Biochemist: The target is a bacterial DUF2249 domain-containing protein.

Target sequence: MTTSFAATVNATEYPPHLKHKVIFETFDGLKAGEAMLLVNDHDPMPLHYQFELERPGIYEWEYIEKGPEWFRIRIGRIDGSSANA

Starting nanobody sequence: QVQLVESGGGLVQPGGSLRLSCAASGFTIRDYWMYWVRQAPGKGPEWLSHMYSGEGSTKYTDSVKGRFTISRDNAKNTLYLQMNSLKPDDTAVYYCVAISDGKHEELYWGQGTQVTVSS

Co-folded model of the target and the binder:
Amino acid sequence: MTTSFAATVNATEYPPHLKHKVIFETFDGLKAGEAMLLVNDHDPMPLHYQFELERPGIYEWEYIEKGPEWFRIRIGRIDGSSANA
Amino acid sequence: QVQLVESGGGLVQPGGSLRLSCAASGFTIRDYWMYWVRQAPGKGPEWLSHMYSGEGSTKYTDSVKGRFTISRDNAKNTLYLQMNSLKPDDTAVYYCVAISDGKHEELYWGQGTQVTVSS
Repeated sequence: MTTSFAATVNATEYPPHLKHKVIFETFDGLKAGEAMLLVNDHDPMPLHYQFELERPGIYEWEYIEKGPEWFRIRIGRIDGSSANA
Repeated sequence: QVQLVESGGGLVQPGGSLRLSCAASGFTIRDYWMYWVRQAPGKGPEWLSHMYSGEGSTKYTDSVKGRFTISRDNAKNTLYLQMNSLKPDDTAVYYCVAISDGKHEELYWGQGTQVTVSS
């Protein structure tokens, strides 16, 4: 499993109302097979649910570091753009 | 005591319209991402639409774009979904979901309201 990332977003650098936009825009810019790194200061469980609701079948979610202080998540783009028509 | 209560579901013929309401208590909906989600029999939850916290910009999944309209009344603390041109495939339980994008991320679901589109 590769650990290289096409993009990195540290959610703590953004105001709350912009976090979702930045993260999803970054994800949507990935090519199939690419991944982004999400860095956060708490477990982003609601965001994970938002991905399942908004991008079902086209993302992967893998914790690289799972607290207690920092959470680093690999969010991978898989080829499945037709899966959510 | 946080509560989301959906209402306005029912039986409607194809081509018909319904307006769903989601009355929220225990929090201010302006400060949350508000979602409409549905679950048809034998399927997983399907995201339909959401309204962004604060300014209230909206997004829709392609299958409902142009037919469904999300809105809110901040004074009544209520979210709405206007559903037009309903199809049998729209038959599902419809849920209101609130998600906070704050430091203490919160997620709340309503109990759901049944929508049945059948002739």

Structural biologist: Every structure and change in binding here is predicted, not measured.

Biochemist: Numbering each chain sequentially, we begin with E105R in the binder's CDR3. The starting design, our template, has no reliable pose, so the glutamate's contacts are unknown. If the binder carried E105R, would binding get stronger?

Structural biologist: No, it is predicted to weaken instead. The variant cannot be placed reliably either, so no contact explains the loss.

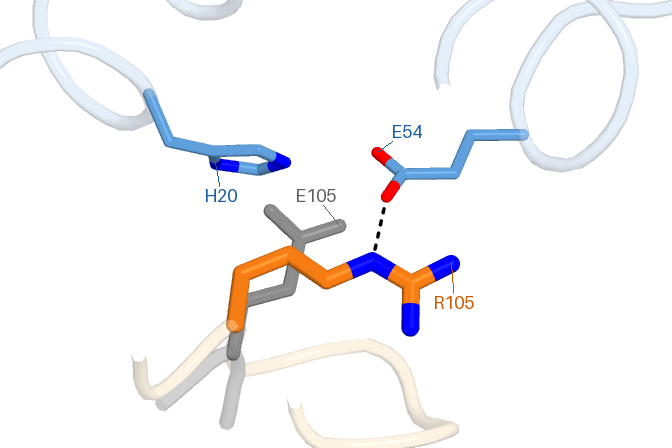
E105R near target H20 and E54, with the old binder laid onto the new pose, the old side chain gray, the new one orange and target residues blue. Dashes in these pictures mark polar contacts in a single prediction; some don't hold up in repeat predictions, and the text doesn't count them.

Biochemist: True or false: D101F, at another CDR3 position with unknown contacts, makes the binder weaker.

Structural biologist: False; predicted binding barely shifts. The pose remains uncertain, and the template keeps D101.

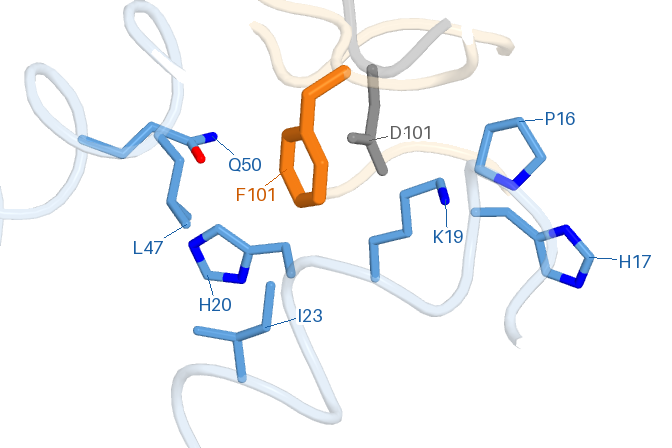
D101F, with target residues including P16, K19 and H20.

Biochemist: In CDR1, W33 has no known partner either. Estimate whether W33Q improves, impairs or maintains binding.

Structural biologist: It likely impairs it, by the prediction. There is still no dependable pose, though losing a large nonpolar surface may be the cost.

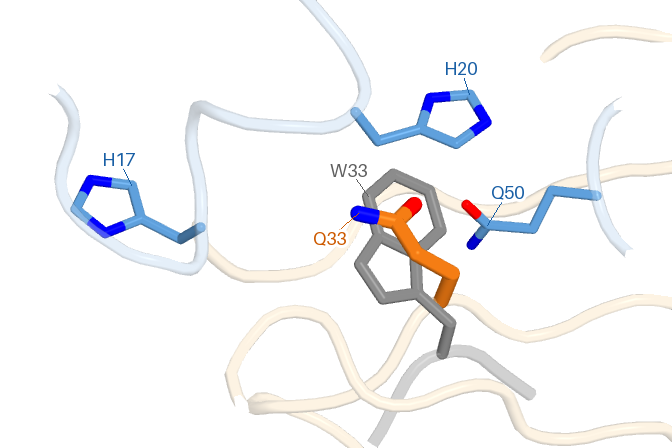
W33Q, with target H17, H20 and Q50.

Biochemist: Should W33N, a shorter amide at the same position, be considered a gain-of-binding variant?

Structural biologist: No, it loses predicted binding, and its placement is unresolved. Both amides fall short of tryptophan, suggesting that this position disfavors polar side chains.

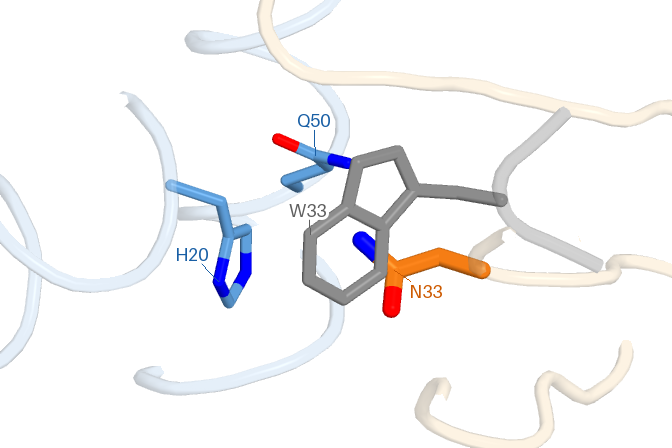
W33N, with target H20 and Q50.

Biochemist: Suppose someone swapped in I99Y in CDR3, where the isoleucine's contacts are also undefined. Would that be an upgrade?

Structural biologist: No, a predicted downgrade. The ring may be too bulky, but without a trustworthy pose that is a guess.

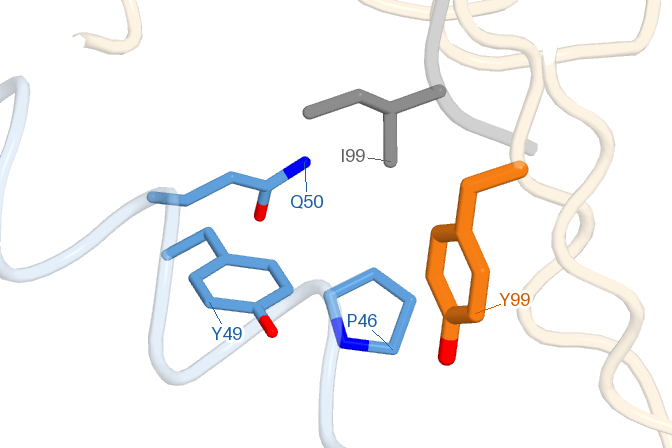
I99Y, with target P46, Y49 and Q50.

Biochemist: Back to the template's unplaced W33. If the binder carried W33M, would binding get stronger?

Structural biologist: Yes, it is predicted to get stronger. The complex now has a credible pose, with M33 resting against target H20. Methionine probably keeps the nonpolar character that the amides lack while fitting more easily than a rigid tryptophan ring. This becomes the template.

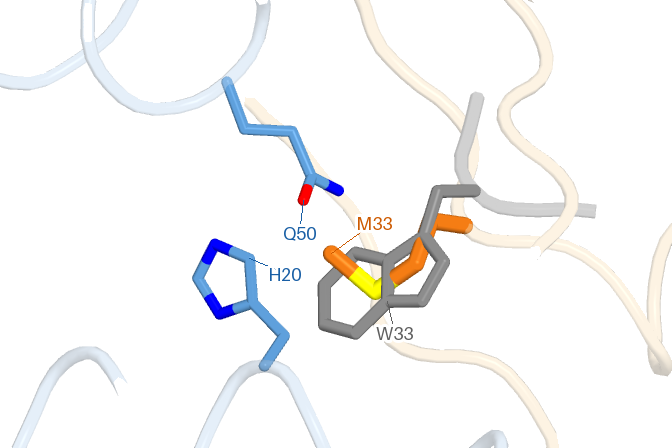
W33M, with target H20 and Q50.

Biochemist: E55 in CDR2 forms a salt bridge with target K21. True or false: E55D makes the binder weaker.

Structural biologist: False; computed binding hardly moves. The shorter aspartate makes no lasting contact with the target, so the salt bridge seems to add little, as is common when water competes for the charges. The template keeps E55.

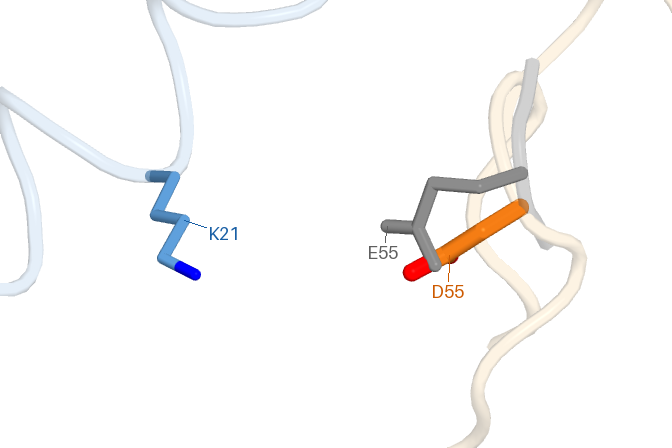
E55D, with target K21.

Biochemist: This step pairs S53Q in CDR2 with G102E in CDR3. The serine only grazes target H17, and the glycine target H42. Do you estimate that they improve, impair or maintain binding?

Structural biologist: They likely improve it, by the prediction. Binder Q53 lies against target H17 and hydrogen-bonds to the backbone of target P16, a residue that binder E102 also leans on. Longer side chains plausibly reach surface that the small ones miss, though neither mutation can be credited alone. Both join the template.

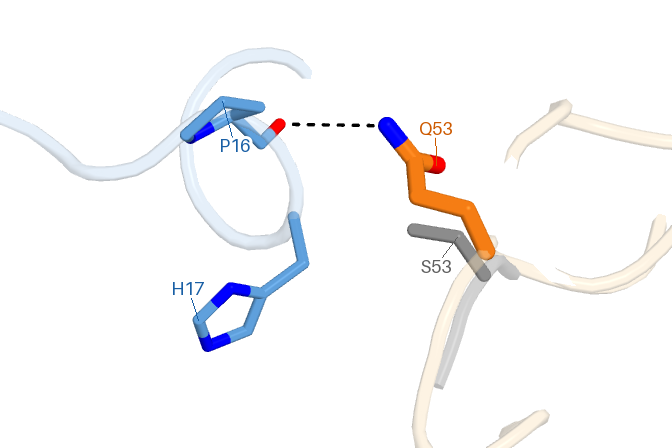
S53Q, with target P16 and H17.

Biochemist: Y52 in CDR2 hydrogen-bonds to target H20 and sits against H20 and K21, while binder E105 contacts target M45 and P46. Should Y52F with E105Y be considered a gain-of-binding variant?

Structural biologist: No, it loses a great deal of predicted binding, and the pose becomes uncertain. Phenylalanine lacks the hydroxyl for that hydrogen bond, but a bulky ring at binder position 105 could also be responsible.

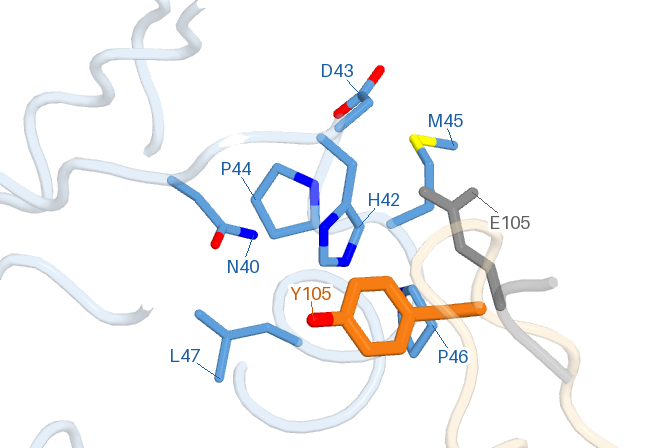
E105Y, with the variant laid onto the earlier design's pose and target residues including H42, M45 and P46.

Biochemist: E106 in CDR3 just brushes target P46. Suppose someone swapped in E106W. Would that be an upgrade?

Structural biologist: Yes, a large predicted upgrade. The tryptophan spreads across target M45, P46 and Y49. These helical residues offer a mostly nonpolar surface, which probably suits a broad aromatic ring much better than a charged carboxylate. The template takes W106.

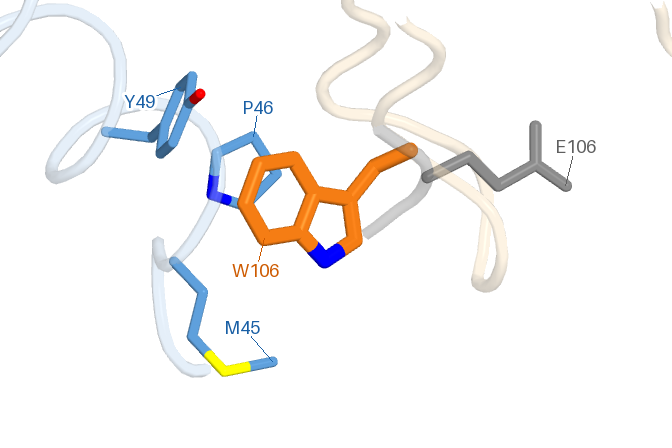
E106W, with target M45, P46 and Y49.

Biochemist: Binder M33 rests on target H20. If the binder carried M33Q, would binding get stronger?

Structural biologist: No, it is expected to weaken sharply, with no clear pose left. Glutamine is about as long as methionine, so length alone seems insufficient; the nonpolar end is probably what counts.

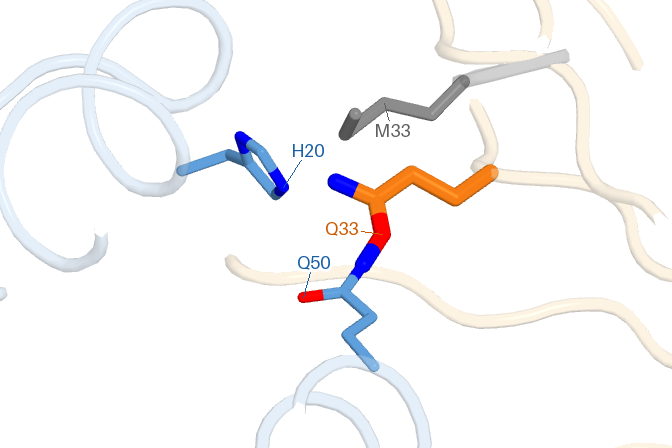
M33Q, with target H20 and Q50.

Biochemist: In this template, Q53 lies against target H17, and E102 against target P16. True or false: Q53S with E102Y makes the binder weaker.

Structural biologist: True, it is predicted to become much weaker, and it can no longer be placed with confidence. Returning to serine may give up the packing on H17, or tyrosine may fit poorly beside P16. This step cannot separate the two.

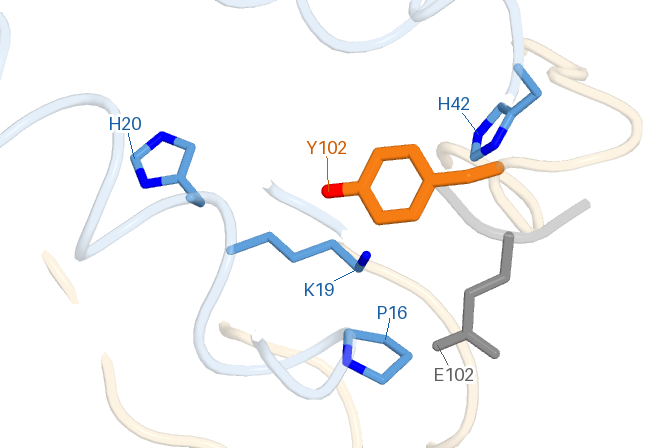
E102Y, with target P16, K19, H20 and H42.

Biochemist: Binder Y52 still has its hydrogen bond to target H20 and its packing against H20 and K21. Binder D101 only skims target P16, K19, H42 and P46. Estimate whether Y52F with D101P improves, impairs or maintains binding.

Structural biologist: It likely impairs it severely, by the prediction, and no reliable pose remains. Both variants containing Y52F fare badly, which points toward the hydroxyl. But that mutation never appears alone, and proline could distort CDR3 by itself.

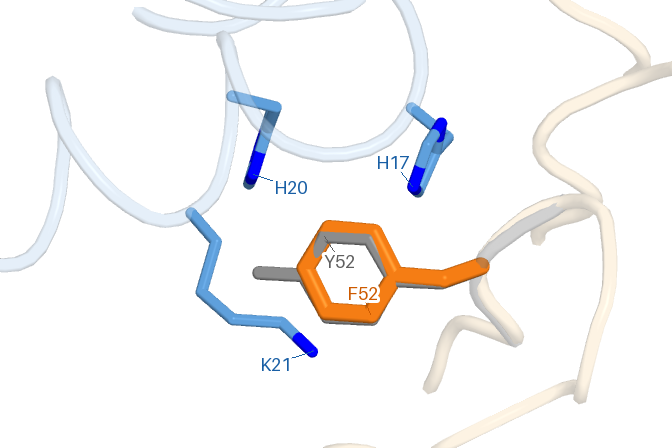
Y52F, with the variant laid onto the earlier design's pose, beside target H17, H20 and K21.

Biochemist: L107 in CDR3 sits against target Y49. Should L107P be considered a gain-of-binding variant?

Structural biologist: No, computed binding falls steeply. The proline still meets target Y49, and binder H104 gains a contact with target H42, but binder W106 comes away from target M45 and P46. Proline restricts the backbone, so it probably reshapes the loop at its neighbor's expense.

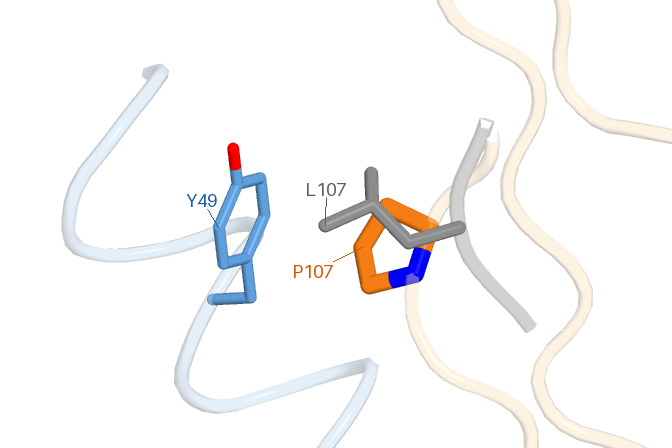
L107P, with target Y49.

Biochemist: Binder I99 nestles against target Y49 and Q50. Suppose someone swapped in I99T. Would that be an upgrade?

Structural biologist: No, a large predicted downgrade, with the pose in doubt. Threonine branches like isoleucine but is smaller and polar. Together with the earlier tyrosine result, this suggests a site that needs a nonpolar side chain of moderate size.

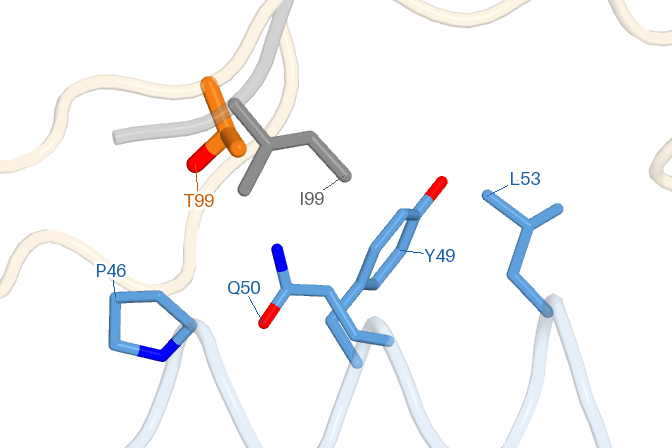
I99T, with the variant laid onto the earlier design's pose, beside target P46, Y49, Q50 and L53.

Biochemist: In CDR3, S100 makes glancing contact with target P46, while W106 covers target M45, P46 and Y49. If the binder carried S100Y and W106L, would binding get stronger?

Structural biologist: No, it is predicted to weaken greatly. Each new residue only grazes target P46. Leucine is nonpolar but probably too small to cover the patch, although the added tyrosine may share the blame.

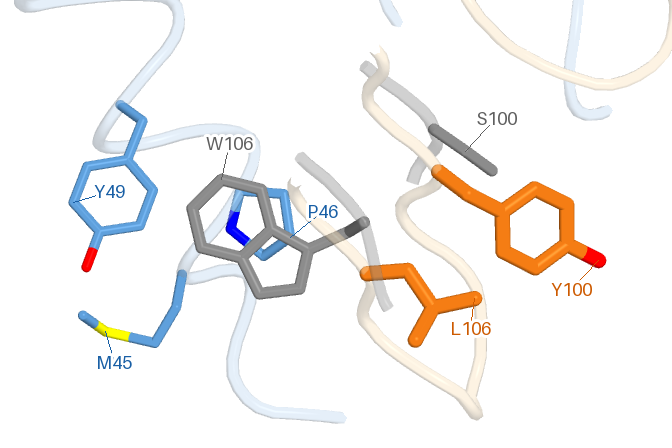
W106L and S100Y, with target M45, P46 and Y49.

Biochemist: Which design comes out best overall?

Structural biologist: The template carrying W33M, S53Q, G102E and E106W. It is predicted to bind far better than the starting nanobody, and its interface is modelled with confidence.

Its sequence: QVQLVESGGGLVQPGGSLRLSCAASGFTIRDYMMYWVRQAPGKGPEWLSHMYQGEGSTKYTDSVKGRFTISRDNAKNTLYLQMNSLKPDDTAVYYCVAISDEKHEWLYWGQGTQVTVSS

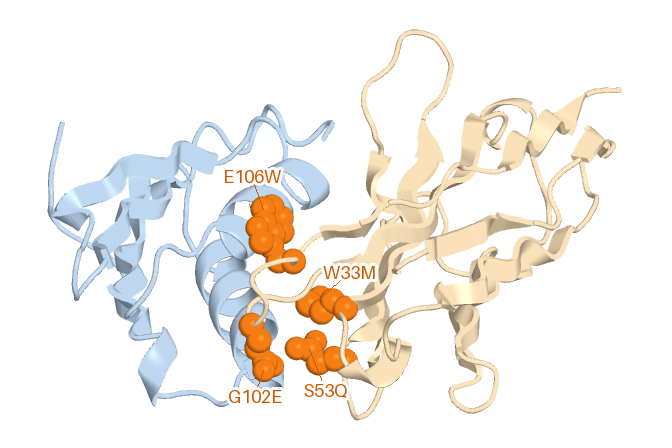
The whole final complex, with the target pale blue, the binder pale orange and the side chains that differ from the start as orange spheres.

Biochemist: So what does this target want from a binder?

Structural biologist: The predictions favor covering two patches. On the one around target M45, P46, Y49 and Q50, they favor nonpolar CDR3 side chains: a broad aromatic at 106, a medium-sized aliphatic at 99, and leucine over proline at 107. Binder Y35 adds hydrogen bonds to target Q50 and E54. From the framework, W109 hydrogen-bonds to target Y49, while V37 and W47 meet target L53, though no step tests those four binder residues.

On the other patch, around target P16, H17, H20 and K21, they favor a flexible nonpolar methionine at binder position 33, glutamine at 53 together with glutamate at 102, and probably a hydrogen-bonding tyrosine at 52. The salt bridge from binder E55 appears dispensable.

They disfavor amides at binder position 33, tyrosine or threonine at 99, proline at 107 and, at least in the starting design, arginine at 105. They also argue against changes that uncover target M45 and P46, whether by shrinking binder W106 or by bending the loop that holds it.